Scientist: The target is a thioesterase domain-containing protein from Colletotrichum: MSDPAYADQIAYFNTIPWVSATLSEPGLISMPPITRHFDPSLRASEFWGVTLHSKATIPYFIGCFHPPPSSTPSDSAPLEERYIAHVRFFLKLSHGLSTLERERVHGGVVASIFDECAGAVGFVNKMYGRMEMLPHVTRTLELEYRRAVPVGAVVGVVARLVKVEERTFVVEMEMVDEEGVVLARAEAGYVVLEKKGRKGKL

The starting nanobody, numbered sequentially along its chain, is: EVQLVESGGGVVQPGRSLRLSCAASGFSISYYFMHWVRQAPGKGLEWIGNIAFLGQTNYNPSLKSLVTISRDDSTNTLYLQMNSLRAEDTAIYYCARHDGYSYMIDYWGKGTLVTVSS

Here is the predicted structure of the unmutated complex.
């Protein structure tokens, strides 16, 4: 990818040994979530592409995954063979995300991060033709806050696609620190919306 | 603002190859799903394939062996390579932009006509 902002993301995370170890896995594909790119013609990108894309908020955010096998798996194959079922994310969380306790990231931001990560799992599966090019929207987002998420930290989000049905999918996630300690957990349930007329048919 | 302009269509003999271009302006094609779609005379739209963020391509299984989609990010241009053309490949060929989230392709080109005939 030739985007200077993408190169900047990779360079930053390669300065962090526990993240760099993951980025070095053979065949791993790394990219920022597409919503990190602000385009005036794509109005929905402002929240993640501008508001939460600053030195004071989330200056660095990347997702990583192994592409699916090139062969077409049977419909009865395990979920990991049919889909990109495991995606890892890394984020730098800056001072503008704090609660009243300045060292602690606001719980609403943690929820927003989980929502974005789960949606990105759906998106990468569209990239590889494993999910249909239909909108997917959050139906449920259930969270468990286990430990304070420190301001200034780099955190990981480990996402696992655990269920796919005709019009729904479910992603389980854990936010972890550099030692693998779980800071928060989430489960996101998504609905894949049906087509509305000719312009949506592809 | 956003524009998609296809070119490279024309009359071509059966068995020949043809490359279509789609020049995009007003946005970067590397951040979107870019599709090729065709419509034969009197028929509905037929999806040919797409190229996604990071360059991953996906194809209509019935056309996969005959077509290749590519792009050049430096010129913001999408391409469709078609091989072993047959009379049934006669159609108007469109490029289209999709963000991966909405119900609809939000921008279409005007199309370029390909006629495969002796």
């Amino acid at each position: 990818m030739s985007d200077p902002a993408y190169a900047d993301q990779i360079a930053y995370f390669n300065t962090i040994p526990w993240v760099s170890a993951t980025l070095s896995e053979p065949g791993l594909i790394s990219m920022p979530p597409i919503t990190r790119h602000f385009d005036p013609s794509l109005r929905a990108s402002e929240f993640w592409g501008v508001t939460l894309h600053s030195k004071a908020t989330i200056p660095y955010f990347i997702g990583c995954f192994h592409p699916p096998p090139s062969s077409t798996p049977s419909d009865s194959a395990p979920l990991e063979e049919r889909y990109i079922a495991h995606v890892r994310f890394f984020l730098k969380l800056s001072h503008g995300l704090s609660t009243l306790e300045r060292e602690r990231v606001h719980g609403g931001v943690v929820a927003s991060i989980f929502d974005e990560c789960a949606g990105a799992v759906g998106f990468v599966n569209k990239m590889y033709g494993r999910m249909e090019m239909l909108p997917h929207v959050t139906r449920t987002l259930e969270l468990e806050y286990r430990r304070a998420v420190p301001v200034g930290a780099v955190v990981g989000v480990v996402a696992r696609l655990v269920k796919v049905e005709e019009r729904t999918f479910v992603v389980e996630m854990e936010m972890v620190d550099e030692e693998g300690v779980v800071l928060a957990r989430a489960e996101a349930g998504y609905v894949v919306l049906e087509k509305k007329g000719r312009k949506g048919k592809l | 603002e956003v524009q998609l302009v296809e070119s490279g269509g024309g009359v071509v003999q059966p068995g020949r190859s043809l490359r279509l271009s789609c020049a995009a302006s007003g946005f970067s094609i590397s951040y979107y799903f870019m599709h090729w779609v065709r419509q034969a005379p009197g028929k509905g739209l037929e999806w040919i394939g797409n190229i996604a963020f990071l360059g991953q391509t996906n194809y209509n299984p019935s056309l996969k062996s005959l077509v290749t989609i590519s792009r050049d990010d430096s010129t913001n241009t999408l391409y469709l390579q078609m091989n072993s053309l047959r009379a049934e490949d006669t159609a108007i060929y469109y490029c289209a932009r999709h963000d991966g989230y909405s119900y609809m392709i939000d921008y279409w080109g005007k199309g370029t006509l390909v006629t495969v005939s002796s």

Colleague: All the structures and binding effects we discuss come from prediction rather than measurement.

Scientist: What happens with Gly100 to Leu and Tyr101 to Val in the binder's CDR3?

Colleague: That mutant comes out far behind in the prediction, with no reliable binding pose. In the parent sequence, the Gly100 backbone hydrogen-bonds to target Lys126, and Tyr101 lies against target Ile34, Thr35 and Phe123. Leucine may crowd or stiffen the loop, while valine reaches less far than a ring. Either could be responsible.

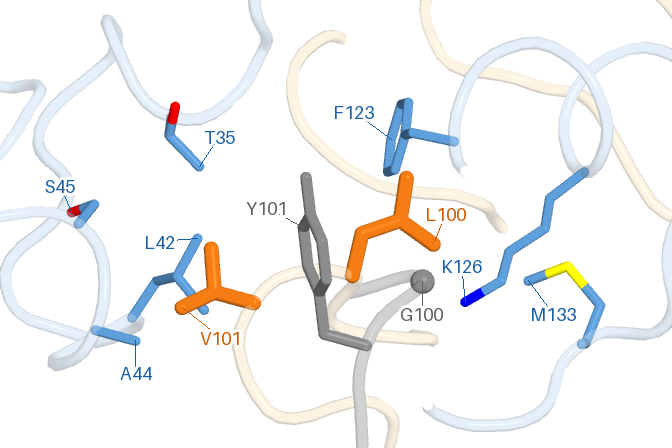
Gly100 to Leu and Tyr101 to Val, with old side chains gray, new ones orange, and target residues including Thr35, Phe123 and Lys126 blue. Each close-up shows one of several predicted models, with close polar atoms joined by dashes; some don't hold up in repeat predictions, and the text doesn't count them.

Scientist: And Tyr31 to Phe with Tyr103 to Phe?

Colleague: The prediction puts it far behind and cannot place it confidently. Binder Tyr31 hydrogen-bonds to target Asp3, while Tyr103 rests on target Pro135 and the stretch from Leu193 to Lys196. Both rings remain, so at least one hydroxyl probably matters.

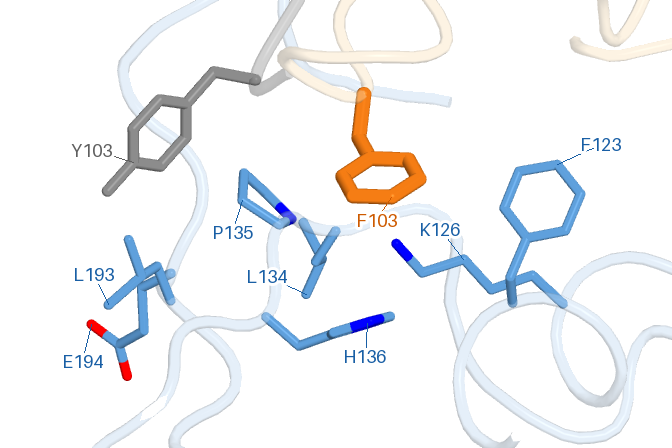
Tyr103 to Phe, with target Lys126, Pro135 and Glu194.

Scientist: What about Phe53 to Gln, in CDR2?

Colleague: It falls far behind, without a dependable predicted complex. Phe53 sits on a hydrophobic target patch made of Met1, Met31, Ile34 and Met127. A polar amide is presumably a poor substitute for a ring there.

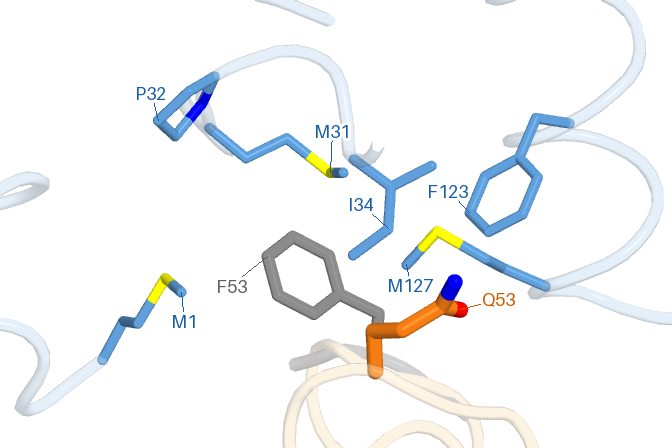
Phe53 to Gln among target Met1, Met31, Ile34 and Met127.

Scientist: How does Leu54 to Asp with Tyr103 to Val fare?

Colleague: Far behind in the prediction, and its placement is uncertain. Binder Leu54 touches target Met1, Met31 and Met127, where burying a charge should be costly. Valine also removes the broad ring beside target Pro135, so the effects can't be separated.

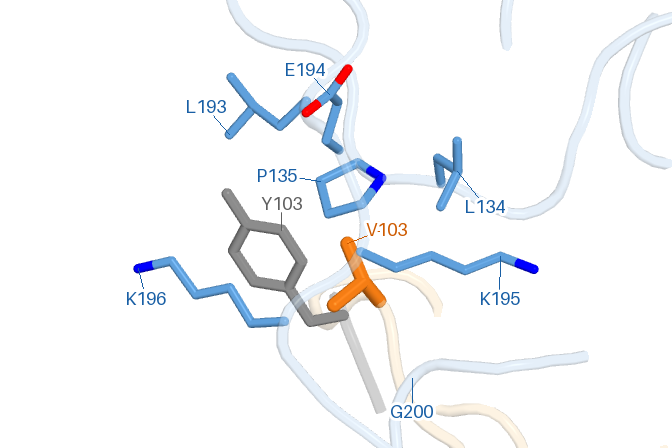
Tyr103 to Val, with target Pro135, Leu193 and Lys195.

Scientist: Suppose Phe53 to Met is paired with His98 to Tyr.

Colleague: That pair lands far behind, with no convincing modelled pose. Methionine stays hydrophobic but gives up the flat ring against target Met31 and Ile34. In CDR3, His98 contacts target Met133, and tyrosine may be too large for that spot.

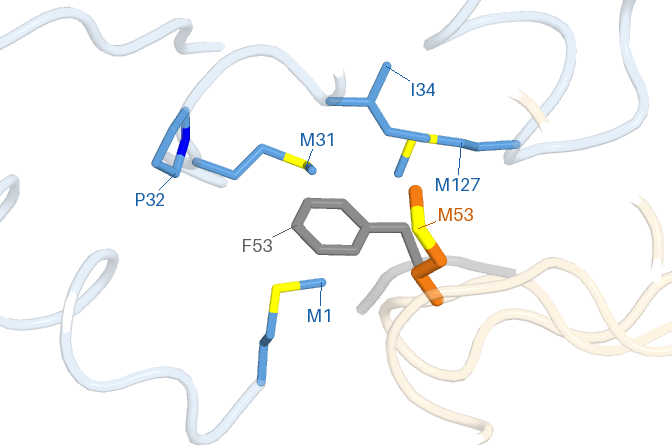
Phe53 to Met beside target Met31, Ile34 and Met127.

Scientist: What do Tyr31 to Thr and Tyr103 to His do?

Colleague: They leave the mutant far behind in the prediction, its docking unresolved. Threonine probably cannot span target Asp3, Ile34 and His37 as Tyr31 does, and histidine offers target Pro135 a smaller, more polar ring.

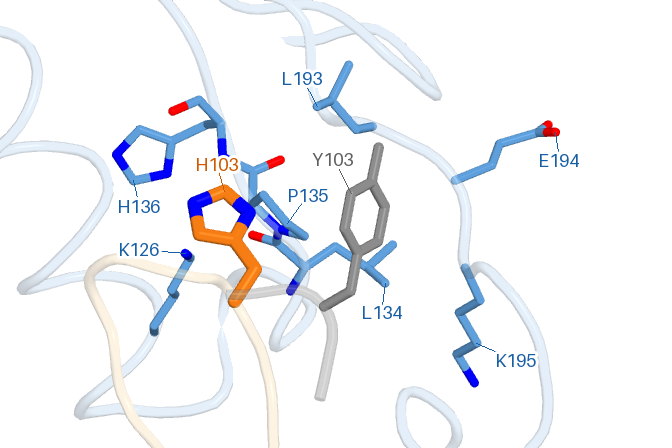
Tyr103 to His near target Leu134, Pro135 and Leu193.

Scientist: And Gly100 to Ala with Met104 to Val, both in CDR3?

Colleague: This one also comes out far behind and lacks a trustworthy predicted pose. Met104 has no steady hold on the target, so an indirect effect is plausible. A methyl group at 100 or a branched side chain at 104 could reshape the loop.

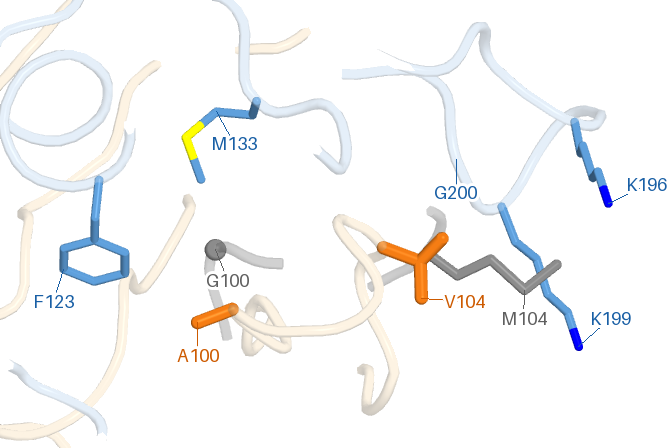
Gly100 to Ala and Met104 to Val, with target Phe123, Met133 and Lys196.

Scientist: How about Phe27 to Asn with Met104 to Asp?

Colleague: The prediction leaves it far behind, with no settled complex. Phe27, in CDR1, only grazes target Asp39 and Ser41, and Met104 has no regular partner, so the contacts don't explain the drop.

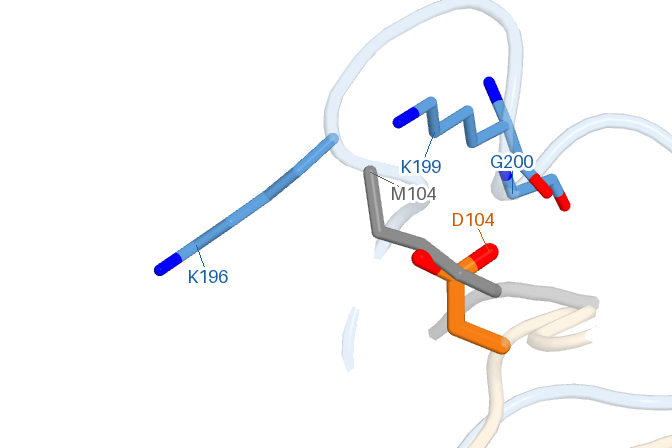
Met104 to Asp, with target Lys196, Lys199 and Gly200.

Scientist: What comes of His35 to Phe with Tyr103 to Val?

Colleague: It ends up far behind in the prediction and can't be positioned reliably. Binder His35 just brushes target Met133 and Leu202. Both mutants carrying Val103 fare badly, which suggests that the ring matters, though neither isolates it.

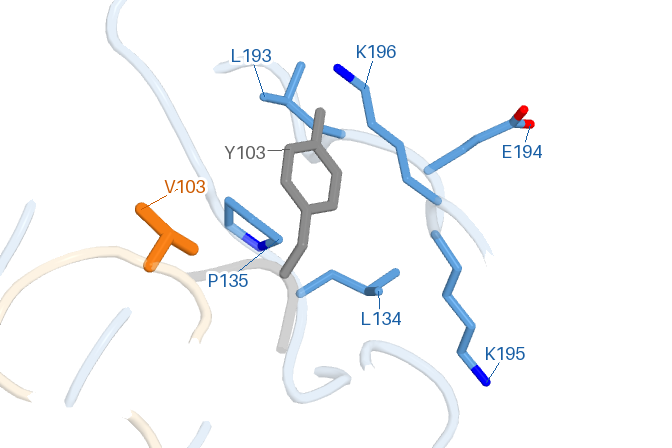
Tyr103 to Val alongside target Leu134, Pro135 and Glu194.

Scientist: And Tyr32 to Arg, in CDR1?

Colleague: Far behind, with no credible predicted pose. Tyr32 hydrogen-bonds to target Asp39 and leans on target Leu42. Arginine might seem a match for the aspartate, but its long, charged side chain may fit poorly beside the leucine.

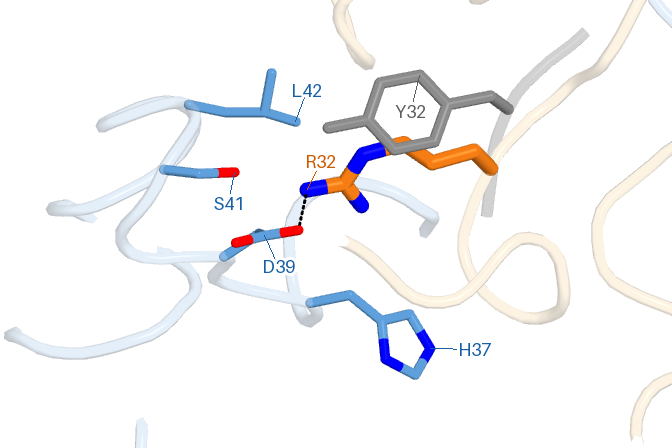
Tyr32 to Arg, with target His37, Asp39 and Leu42.

Scientist: What does Met104 to Asp do by itself?

Colleague: It comes out ahead in the prediction and becomes the parent sequence. Where methionine has no steady contact, aspartate forms salt bridges with target Lys195 and Arg198. That charge pairing apparently outweighs binder Phe53 losing touch with target Met1. It also points to Asn27 as the problem in the earlier pair, perhaps through the shape of CDR1.

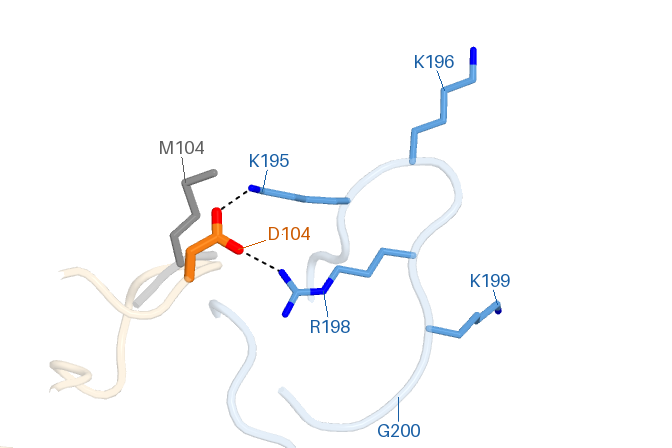
Met104 to Asp beside target Lys195, Lys196 and Arg198.

Scientist: From that parent sequence, what about Phe27 to Arg with Tyr31 to Trp?

Colleague: The mutant drops far behind, and its modelled placement is unreliable. Tryptophan lacks the hydroxyl Tyr31 can offer target Asp3 and adds bulk near target Ile34 and His37. Arginine at 27 could also unsettle the loop by replacing a hydrophobic ring.

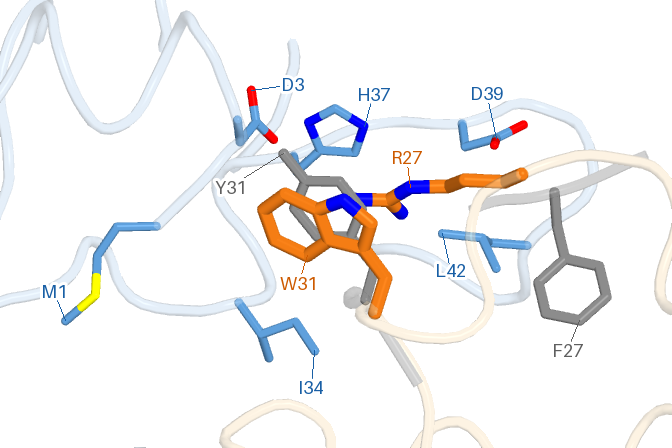
Phe27 to Arg and Tyr31 to Trp, with target Asp3, His37 and Asp39.

Scientist: And Gln56 to Val with Asn58 to Lys, in CDR2?

Colleague: They come out about level in the prediction, so the parent sequence stays. Val56 keeps glutamine's contact with target Tyr128 and adds target Met127. Lys58 rests against target Gly129 but gives up asparagine's hydrogen bonds to the target backbone at Met127 and Gly129, and binder Ala52 loses its Met127 contact. Gains and losses may cancel.

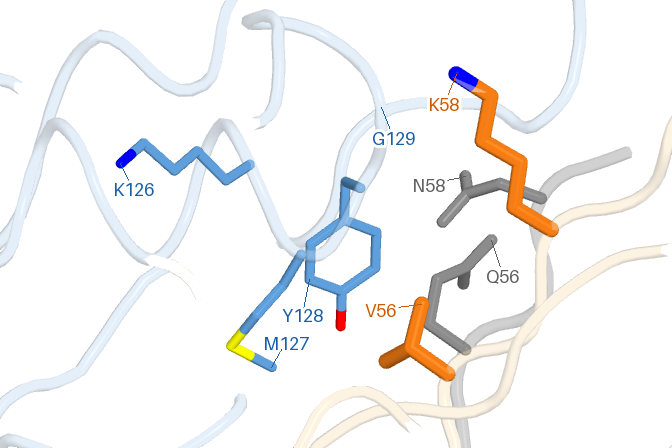
Gln56 to Val and Asn58 to Lys along target Met127, Tyr128 and Gly129.

Scientist: How do Tyr32 to Leu and His98 to Val compare?

Colleague: Together they come out ahead in the prediction, and both are kept. Leu32 still touches target Leu42 but loses the hydrogen bond to target Asp39, and Val98 retains only a glancing contact with target Met133.

The whole pose shifts. Binder Phe27 now meets target Leu42, binder His35 meets target Met133, and binder Asp99 trades Leu42 for a salt bridge with target Arg43. Meanwhile, Gly100 and Tyr101 let go of target Lys126 and Phe123, respectively. The benefit may lie in this new seating, and neither mutation can be credited alone.

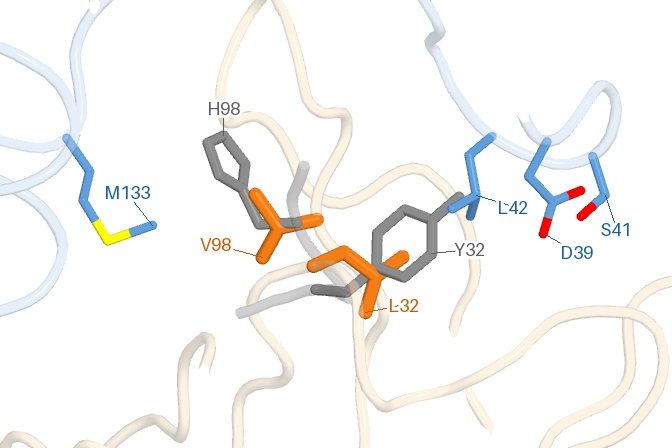
Tyr32 to Leu and His98 to Val, with target Asp39, Leu42 and Met133.

Scientist: What about Asn58 to Tyr?

Colleague: It falls far behind, with no secure pose predicted. Asparagine's small amide hydrogen-bonds to the target backbone at Met127 and Gly129. The mutant with lysine there loses those bonds yet stays level, so tyrosine's rigid bulk may be the greater problem.

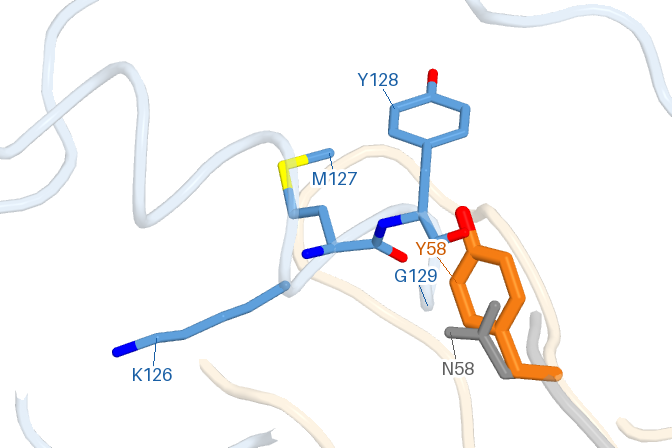
Asn58 to Tyr near target Met127, Tyr128 and Gly129.

Scientist: And Gln56 to Val with Tyr101 to Phe?

Colleague: The prediction puts this mutant ahead, and it becomes the parent sequence. Val56 touches target Met127 and Tyr128, as glutamine does in the shifted pose. Phe101 keeps tyrosine's contact with target Arg43 and adds target Pro135. Both mutations remove polar groups, which may suit these largely nonpolar contacts, but their shares are unknown.

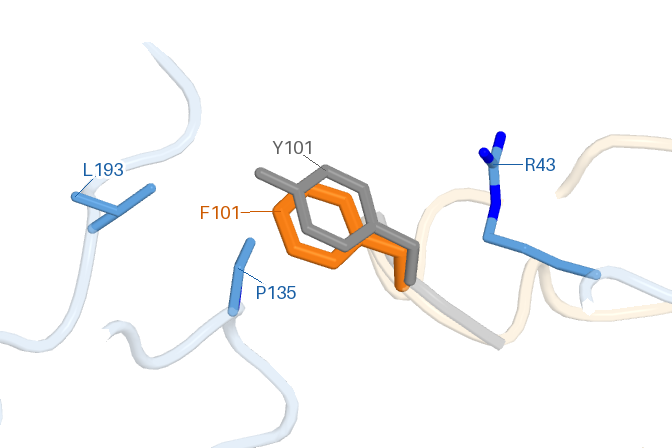
Tyr101 to Phe, with target Arg43, Pro135 and Leu193.

Scientist: What happens with Phe53 to Trp?

Colleague: It moves ahead in the prediction and is carried forward. Both rings contact target Met31, Ile34, Phe123 and Met127, so the larger one probably fills the same patch more fully. The gain comes even though binder Leu32 loses target Leu42, and binder Asp104 loses its packing and salt bridge with target Lys195.

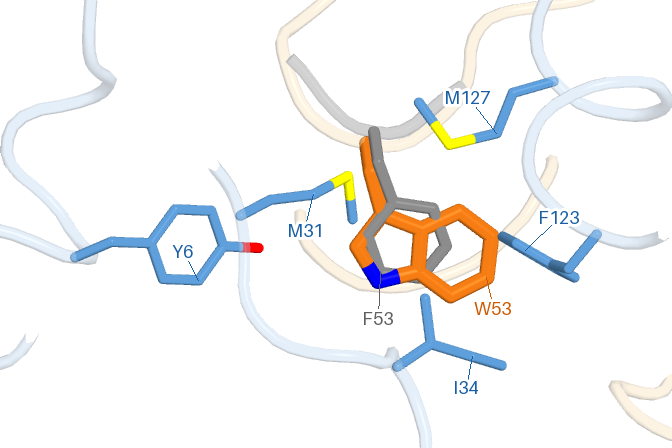
Phe53 to Trp among target Met31, Ile34, Phe123 and Met127.

Scientist: And Trp53 to Val with Asn58 to Ser?

Colleague: That pair comes out far behind in the prediction. Val53 keeps target Met31, Ile34 and Phe123 but no longer reaches Met127, and Ser58 only skims the target backbone to which asparagine bonds. Elsewhere, binder Leu54 loses target Asp3, while binder Gly26, Tyr31 and Leu32 gain contacts with target Ser41, Ile34 and Leu42, respectively. Those gains apparently can't offset the looser fit around Met127.

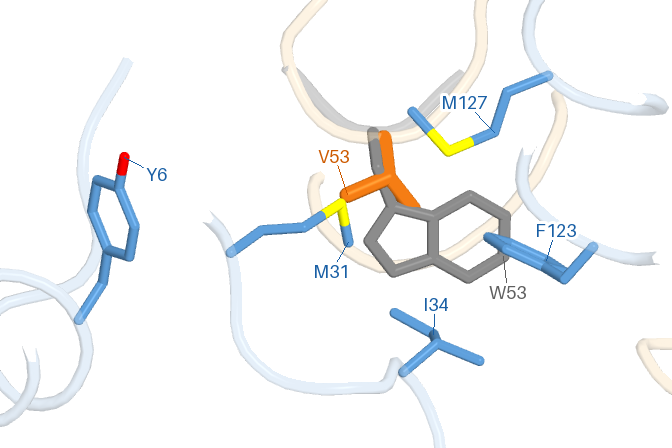
Trp53 to Val, with target Met31, Ile34, Phe123 and Met127.

Scientist: Which design is best overall?

Colleague: The one combining Tyr32 to Leu, Phe53 to Trp, Gln56 to Val, His98 to Val, Tyr101 to Phe and Met104 to Asp. It comes out far ahead of the start in the prediction, with a confidently modelled interface.

Its sequence is: EVQLVESGGGVVQPGRSLRLSCAASGFSISYLFMHWVRQAPGKGLEWIGNIAWLGVTNYNPSLKSLVTISRDDSTNTLYLQMNSLRAEDTAIYYCARVDGFSYDIDYWGKGTLVTVSS

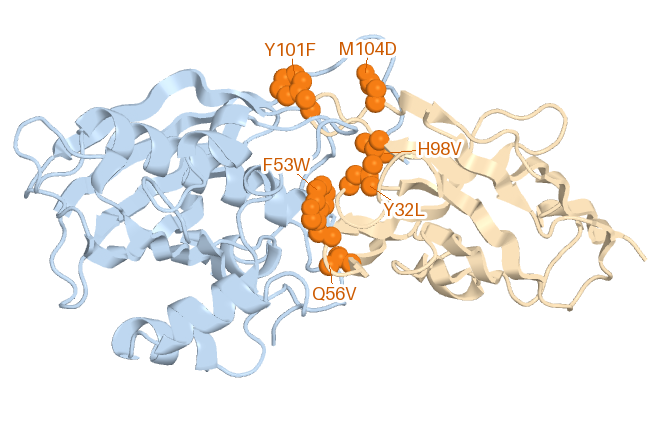
The whole final complex, with the target pale blue, the binder pale orange, and side chains that differ from the start as orange spheres.

Scientist: So what does this target want from a binder?

Colleague: The predictions favor hydrophobic coverage of target Met31, Ile34, Phe123, Met127 and Met133. The binder supplies it through aromatic rings at 33 and 53, with tryptophan the best tried at 53, supported by Leu54, Val56 and His35. Phe101 and Tyr103 put rings against target Pro135, while Phe27, Tyr31 and framework Trp47 meet target Leu42, His37 and Leu202, respectively.

Around that packing, they favor matched polar groups: Asn58 for the target backbone at Met127 and Gly129, Arg97 for the backbone of target Ser41, and Asp99 for target Arg43. Aspartate at 104 helps when introduced, although its salt bridges aren't a steady feature of the final model. The smaller aliphatic residues at 32 and 98 help as a pair.

The single mutations argue against a polar amide at 53, arginine at 32 and a bulky ring at 58. The paired ones suggest, less firmly, keeping Phe27, Tyr31, Leu54, Gly100 and Tyr103.